# Fitting a nanobody to a DUF4031 domain-containing protein

The surface this nanobody covers is mostly helical, with a neighbouring loop and a little strand. It mixes small and bulky nonpolar side chains with polar and charged ones. It belongs to the target, a DUF4031 domain-containing protein from Alphaproteobacteria.

Target sequence: MTVYVDDVQHKFRHMTMCHMWADTLAELLAMARRIGVQPKWLQQPPKASWVHFDISLGKKDLARKYGAVLTDKFGPVEHLAKLDIASGDLERVKYGQAKLQQVAAARALRSADQ

Starting nanobody: EVQLVESGGGLVQPGGSLRLSCAASGFSVNKHPISWVRQAPGKGLEWIGRIRSDGSIKYNPSLKSLVTISRDNSKNTLYLQMNSLRAEDTATYYCARLEEEETRDLTDFTVYWGQGTTVTVSS

Backbone model:
Amino acid sequence: MTVYVDDVQHKFRHMTMCHMWADTLAELLAMARRIGVQPKWLQQPPKASWVHFDISLGKKDLARKYGAVLTDKFGPVEHLAKLDIASGDLERVKYGQAKLQQVAAARALRSADQ
Amino acid sequence: EVQLVESGGGLVQPGGSLRLSCAASGFSVNKHPISWVRQAPGKGLEWIGRIRSDGSIKYNPSLKSLVTISRDNSKNTLYLQMNSLRAEDTATYYCARLEEEETRDLTDFTVYWGQGTTVTVSS
């Protein structure tokens, strides 16, 4: 059972934010409660394209202390690709496999730009 | 339409040299960072080096003594010169461009690369 955070730093008002997601909604909500993020801030379809929280860097540090796994900014697409593959639908599996190849390539190229 | 087409691969003896080409269309090679990467059989992608729009080049430290990246803007083409080739340099070589847009919802991105060009180093 795993909760993840990425290394994105997007601005919202005076805060810097990243994404937090998990293997299951129950794990995500449990971590949110533990780090003091209210459930009402959950992002999910149709208003967002995927299930996640936007959390401040301070909340990211706290989630990391409680065992959240740090990923890069491509982690959310990797997560969605894995969900598509796990669906077992042939078109979704094909799409998800193609996205994982794109993630691997993006990671190889991003390490070059450090 | 953005396209990258790699060429110049082939069979070469250990110790030999080879120059690979990356022909770009749909964009100018001097306006975007472009990388060379390779994939040996059964292995993951390995980054070789990158040239930025300003002409600055960065190499993978483990490959720096073996490779040289250059760019010909008039032909819209990048080159990878490889020297002192070894059996472990056997791979498919790609040039690639990463385009990304970080948004609050999801990081959007596309990697543009071609079918690659295969280099086989064998005696």
């Amino acid at each position: 059972m795993t909760v993840y955070v990425d290394d994105v730093q997007h601005k919202f008002r005076h805060m810097t934010m990243c994404h937090m997601w998990a293997d299951t909604l129950a794990e995500l909500l449990a971590m949110a409660r533990r780090i003091g993020v209210q459930p009402k801030w959950l992002q999910q379809p149709p208003k967002a394209s995927w299930v996640h929280f936007d959390i401040s860097l301070g909340k990211k540090d706290l989630a990391r202390k409680y065992g959240a796994v740090l990923t890069d900014k491509f982690g959310p697409v990797e997560h969605l690709a894995k969900l598509d593959i796990a669906s077992g639908d042939l078109e979704r599996v094909k799409y998800g496999q193609a996205k994982l190849q794109q993630v691997a390539a993006a990671r190889a190229l991003r390490s070059a730009d450090q | 339409e953005v396209q990258l087409v790699e060429s110049g691969g082939g069979l070469v003896q250990p110790g030999g040299s080879l120059r690979l080409s990356c022909a770009a269309s749909g964009f100018s090679v001097n306006k975007h960072p472009i990388s060379w990467v390779r994939q040996a059989p059964g292995k993951g992608l390995e980054w070789i080096g990158r040239i930025r729009s300003d002409g600055s080049i960065k190499y993978n430290p483990s490959l720096k003594s073996l490779v040289t990246i250059s760019r010909d803007n008039s032909k819209n083409t990048l080159y990878l010169q490889m020297n002192s080739l070894r059996a472990e340099d056997t791979a498919t070589y790609y040039c690639a461009r990463l385009e990304e847009e970080e948004t609050r919802d999801l990081t959007d991105f596309t990697v543009y690369w071609g079918q690659g060009t295969t280099v086989t180093v064998s005696s």

All structures and outcomes here are computed, not measured in an experiment. Each step makes one or more substitutions in the template, the best binder so far. Residues are numbered sequentially along each chain, not by an antibody scheme, and CDR1, CDR2 and CDR3 are the binder's variable loops.

## 1. V111Q

With V111Q, the modelled interaction gets much weaker, and the template stays. In CDR3, Val111 rests against target Ala105, Ala106 and Leu109 and makes a backbone hydrogen bond to target Gln102. The variant cannot be placed reliably, but a polar amide probably suits this nonpolar helix face poorly.

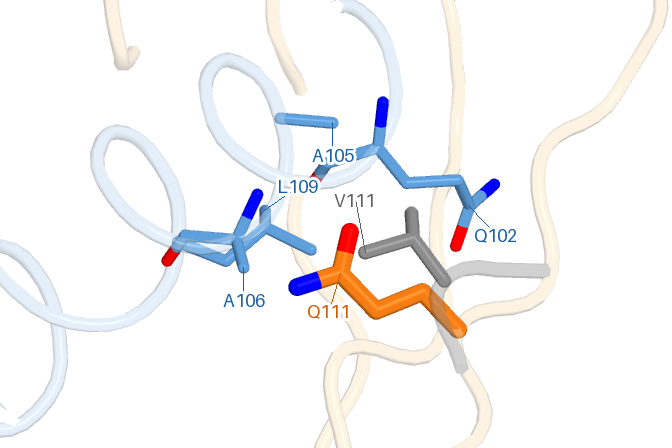
V111Q laid onto the earlier design's pose, with the old side chain gray, the new one orange, and target Gln102, Ala105, Ala106 and Leu109 blue. The close-ups each come from a single predicted structure, whose polar contacts are dashed; the discussion ignores those that don't recur across predictions.

## 2. F109S

F109S comes out far behind in the prediction and is dropped. The ring of CDR3 Phe109 lies among target Phe74, Val77, Gln102, Val103 and Ala106, bridging helical segments. The variant's position is uncertain, though small, polar serine would presumably leave that space unfilled.

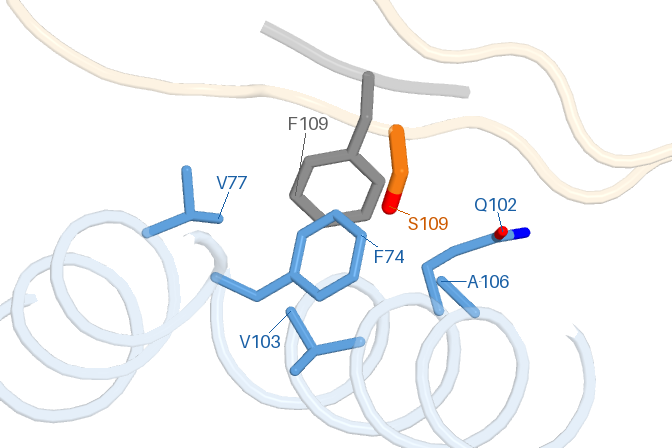
F109S with target Phe74, Val77, Gln102, Val103 and Ala106.

## 3. F109R

Predicted affinity is much lower with F109R, so the template keeps Phe109. Again no dependable binding geometry emerges. Arginine is large, which suggests that size alone is insufficient: a flexible, charged chain is a poor replacement for an aromatic ring in mostly nonpolar surroundings.

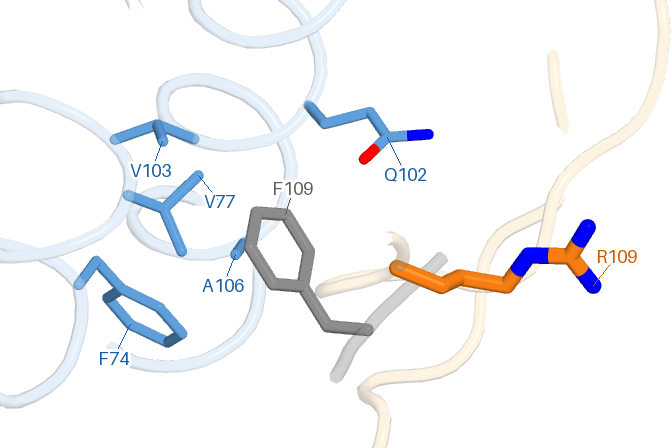
F109R with target Phe74, Val77, Gln102, Val103 and Ala106.

## 4. E101Y

The predicted effect of E101Y is positive, and this variant becomes the template. Neither glutamate nor tyrosine at this CDR3 position touches the target consistently. Elsewhere, binder Glu102 loses its salt bridge to target Lys73, binder Arg104 its backbone hydrogen bond to target His19, and binder Leu106 its contact with target Pro76. The contacts do not explain the gain.

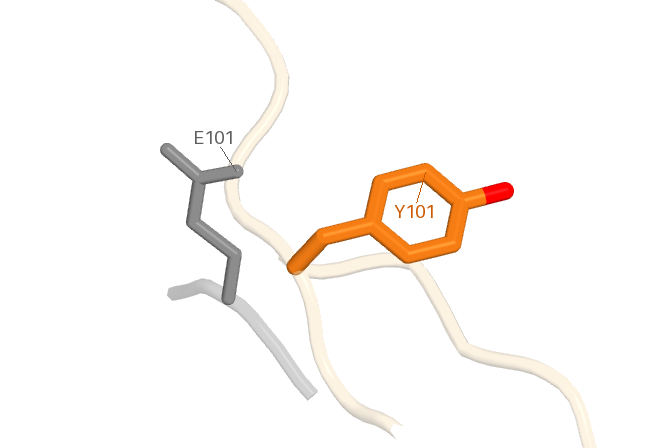
E101Y, with no target residue near enough to draw.

## 5. E102D, F109W and T110I

Together, E102D, F109W and T110I weaken the modelled interaction and are discarded. Binder Trp109 meets the same target side chains as phenylalanine but lacks the template's backbone hydrogen bond to target Lys99. Also in CDR3, position 102 still has no lasting contact, and position 110 still only grazes target Gln102.

Some other packing disappears, including that of binder Val111 against target Leu109. The larger ring may displace its neighbours, but no single substitution can be blamed.

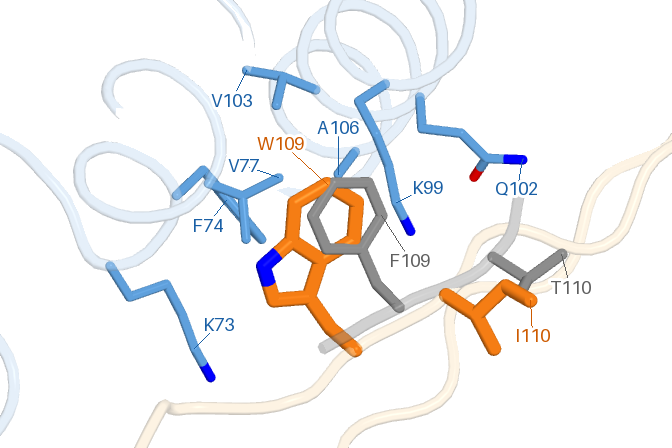
F109W and T110I among target residues including Phe74, Val77, Lys99 and Gln102.

## 6. E100I

E100I leaves predicted affinity about the same and is not adopted. In CDR3, isoleucine keeps Glu100's packing against target Lys73 but cannot form its salt bridge. Binder Glu102 now pairs with that lysine, and binder Arg104 reaches target His10 and His19, which may compensate.

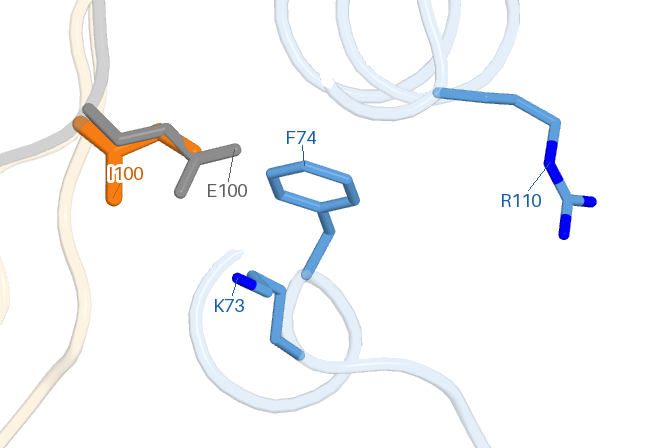
E100I with target Lys73, Phe74 and Arg110.

## 7. R50Y, R104Y and D105L

The combination of R50Y, R104Y and D105L has a strongly negative predicted effect, so the template stands. In CDR2, Tyr50 gives up arginine's salt bridge to target Asp113. In CDR3, Tyr104 loses a hydrogen bond to the backbone of target Lys47.

Binder Asp105 touches target Ala48 and hydrogen-bonds to target Ser49 and Trp50, whereas leucine makes only a backbone hydrogen bond to target His19. These polar losses may add up, but their separate costs are unknown.

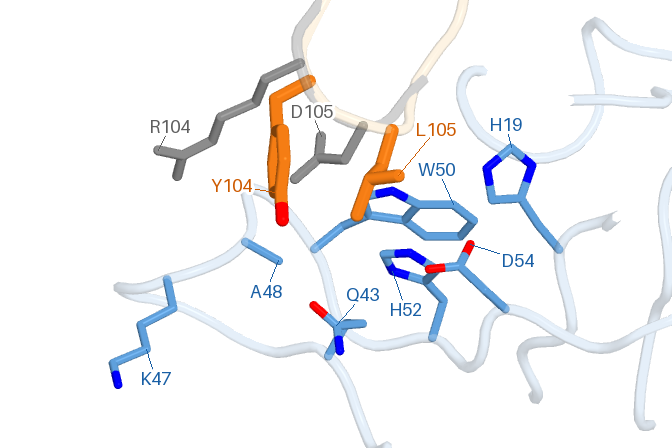
D105L and R104Y near target residues including His19, Lys47, Ala48 and Trp50.

## 8. V111I

V111I comes out ahead in the prediction and enters the template. Like valine, isoleucine sits against target Ala105, Ala106 and Leu109, although the backbone hydrogen bond to target Gln102 is gone. New packing joins binder Leu98 to target Arg110, binder Glu100 to target Phe74, and binder Leu106 to target Val77.

Both isoleucine and the glutamine of step 1 are larger than valine, but only isoleucine remains nonpolar and branched near the backbone. It plausibly fits more snugly over the target's small alanines.

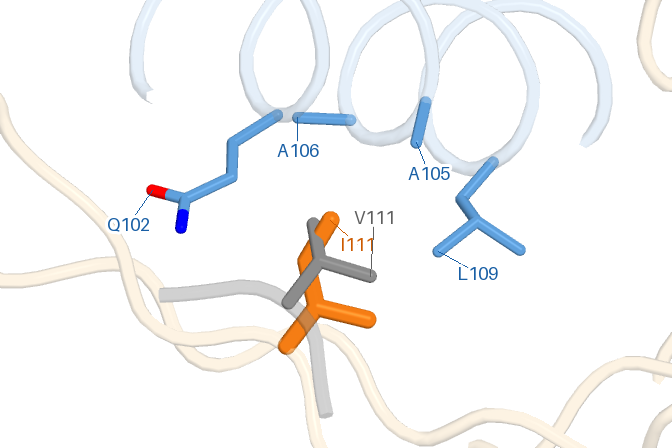
V111I with target Gln102, Ala105, Ala106 and Leu109.

## 9. T107M

The modelled interaction is essentially unchanged by T107M, and the template keeps threonine. Either side chain at this CDR3 position leans on target Lys73, and methionine's extra length finds no new partner.

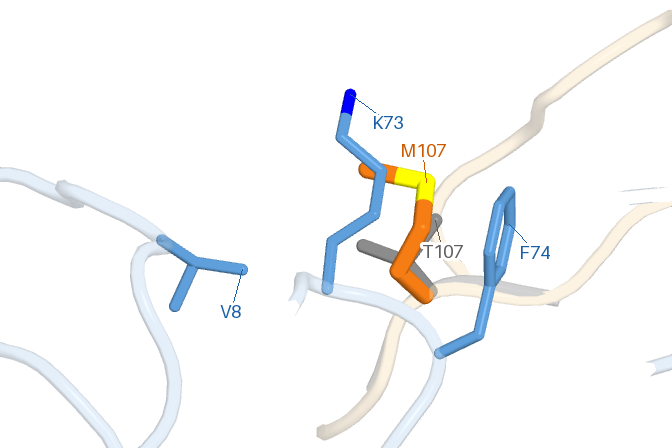
T107M with target Val8, Lys73 and Phe74.

## 10. D108T

D108T finishes about level in the prediction and is not carried forward. In CDR3, Asp108 contacts target Val77 and forms a salt bridge with target Lys99, while threonine merely brushes the valine. Binder Phe109 also loses touch with that lysine. New contacts may offset this: binder Arg104 reaches target His10 and His19, and binder Leu106 reaches target Pro76.

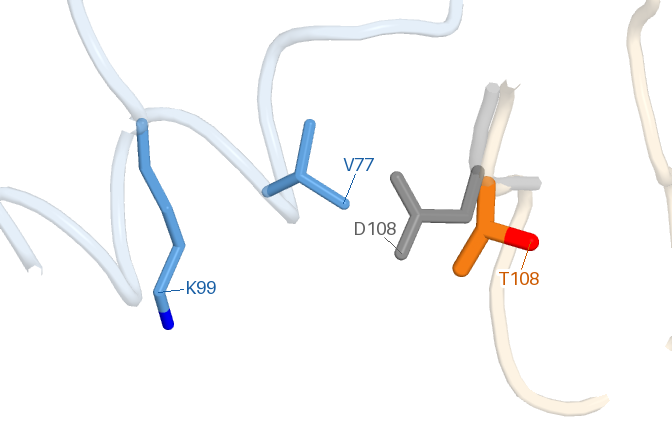
D108T with target Val77 and Lys99.

## 11. P33K, E99D and T107V

With P33K, E99D and T107V, predicted affinity is higher, and all three join the template. In CDR1, Pro33 has no regular partner, but Lys33 forms a salt bridge with target Asp113. In CDR3, position 99 makes no consistent contact before or after, and Val107 lies against target Lys73 as threonine does. Binder Leu98 loses its contact with target Arg110.

The new charge pair is an attractive explanation, but the lysine is never tested alone, so the credit belongs to the group.

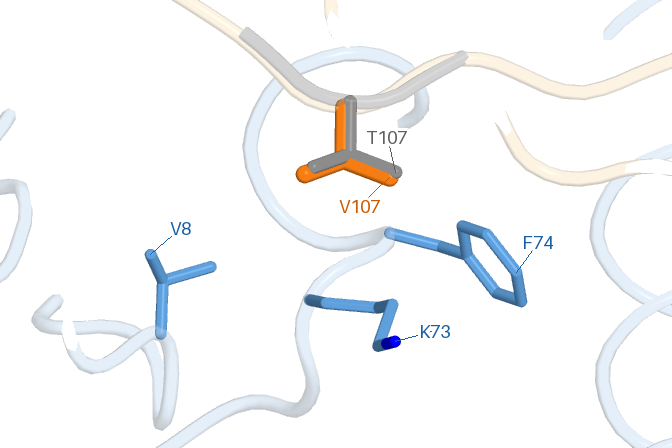
T107V with target Val8, Lys73 and Phe74.

## 12. R104T

The predicted effect of R104T is roughly neutral, leaving the template as it is. Here CDR3 Arg104 only skims the target loop from Pro46 to Ser49, and threonine holds no stable contact. There appears to be little to lose by shortening this side chain.

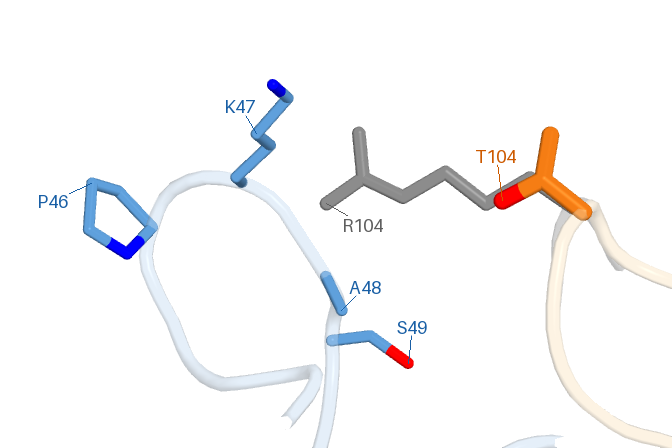
R104T with target Pro46, Lys47, Ala48 and Ser49.

## 13. S35T, R104G and D108E

S35T, R104G and D108E make the modelled interaction much weaker, and none is kept. In CDR1, Thr35 meets target Leu109 more fully than serine does, while binder Gly104 loses arginine's light touch on the target loop. Binder Glu108 keeps aspartate's charge but not its contacts with target Val77 and Lys99.

The longer acid may fit badly, or glycine may loosen CDR3; this step cannot separate the three substitutions.

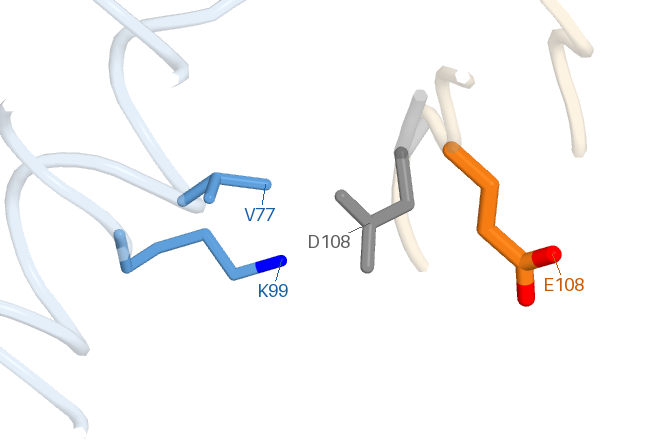
D108E with target Val77 and Lys99.

## 14. R52Y

Predicted affinity hardly moves with R52Y, so the template retains arginine. At this CDR2 position, a hydrogen bond replaces the salt bridge to target Asp113. Binder Arg50 gains hydrogen bonds to the backbone of target Leu109 and Ser111, which may help make up for the missing charge.

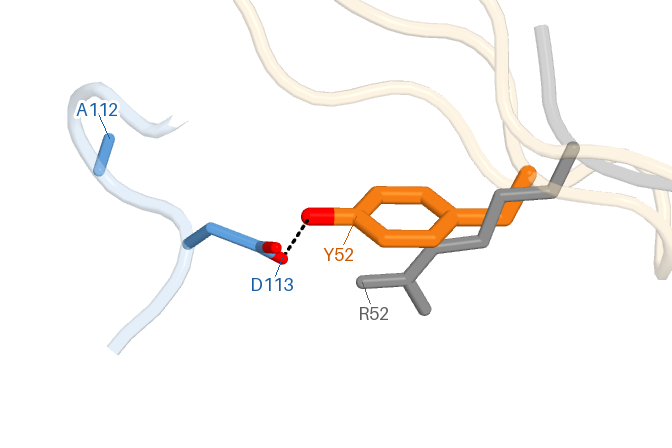
R52Y with target Ala112 and Asp113.

## 15. D105G

D105G makes little difference to the modelled interaction and is set aside. Binder Asp105 hydrogen-bonds to target His19, Ser49 and Trp50 and rests against target His52, while glycine scarcely reaches this region. However, binder Thr103 gains a backbone hydrogen bond to target Ser49, and binder Arg104 engages target Pro46 and Ala48. A well-connected residue can apparently be dispensable when its neighbours take over.

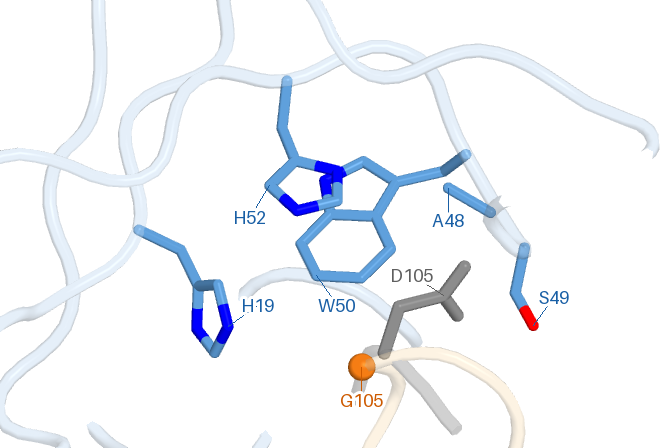
D105G with target His19, Ala48, Ser49, Trp50 and His52.

## 16. D108Q

D108Q falls far behind in the prediction, and the template is unchanged. Glutamine loses aspartate's contacts with target Val77 and Lys99. Packing also disappears between binder Glu100 and target Lys73 and Phe74, and between binder Asp105 and target Ser49.

The missing salt bridge is not a sufficient explanation, because threonine also lacks it and is tolerated. A longer side chain may instead disturb how CDR3 sits, which would also fit the glutamate in step 13.

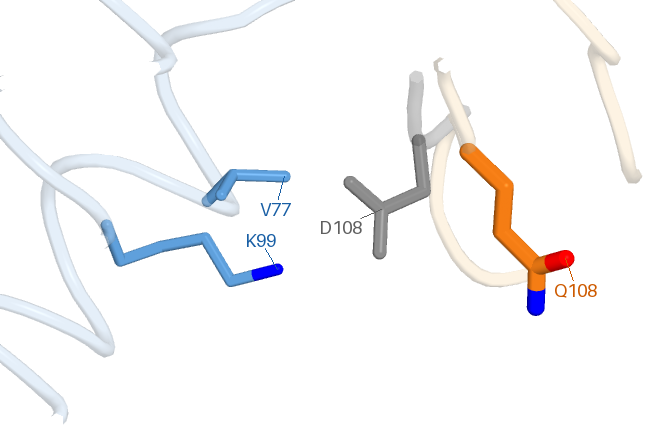
D108Q with target Val77 and Lys99.

## The final design

The best design overall is the template from step 11, carrying P33K, E99D, E101Y, T107V and V111I. Its predicted affinity is much higher than the starting nanobody's, and its interface is modelled with confidence.

Final sequence: EVQLVESGGGLVQPGGSLRLSCAASGFSVNKHKISWVRQAPGKGLEWIGRIRSDGSIKYNPSLKSLVTISRDNSKNTLYLQMNSLRAEDTATYYCARLDEYETRDLVDFTIYWGQGTTVTVSS

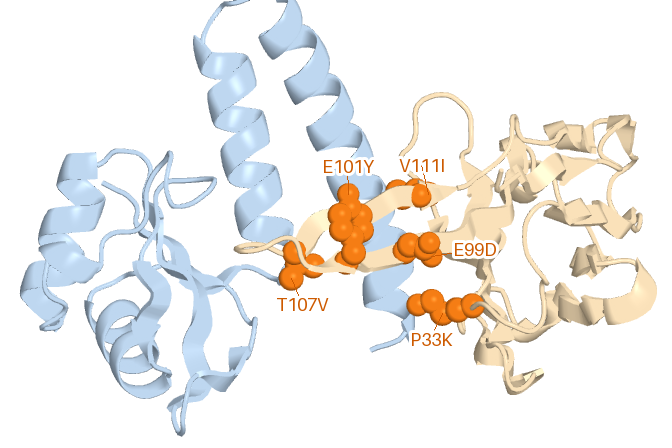
The whole final complex, with the target pale blue, the binder pale orange, and side chains that differ from the start as orange spheres.

## What this target wants from a binder

The predictions favor a nonpolar CDR3 core against the target's helices, with phenylalanine at binder position 109 and isoleucine ahead of valine at 111. Binder Ala96, Leu98 and Leu106 extend this surface, along with framework Leu45, Trp47 and Trp113.

Around that core, the favored design pairs charges: binder Lys33, Arg50 and Arg52 with target Asp113, binder Glu100 with target Lys73 and Arg110, and binder Asp108 with target Lys99. This region seems more forgiving, since binder positions 52, 100, 104, 105, 107 and 108 each accept a replacement with little predicted change. Tyrosine is favored over glutamate at binder position 101, for reasons the contacts do not reveal.

The predictions argue against serine or arginine at binder position 109 and against glutamine at 111. At binder position 108 they favor a short side chain, making glutamine, and possibly glutamate, a choice to avoid.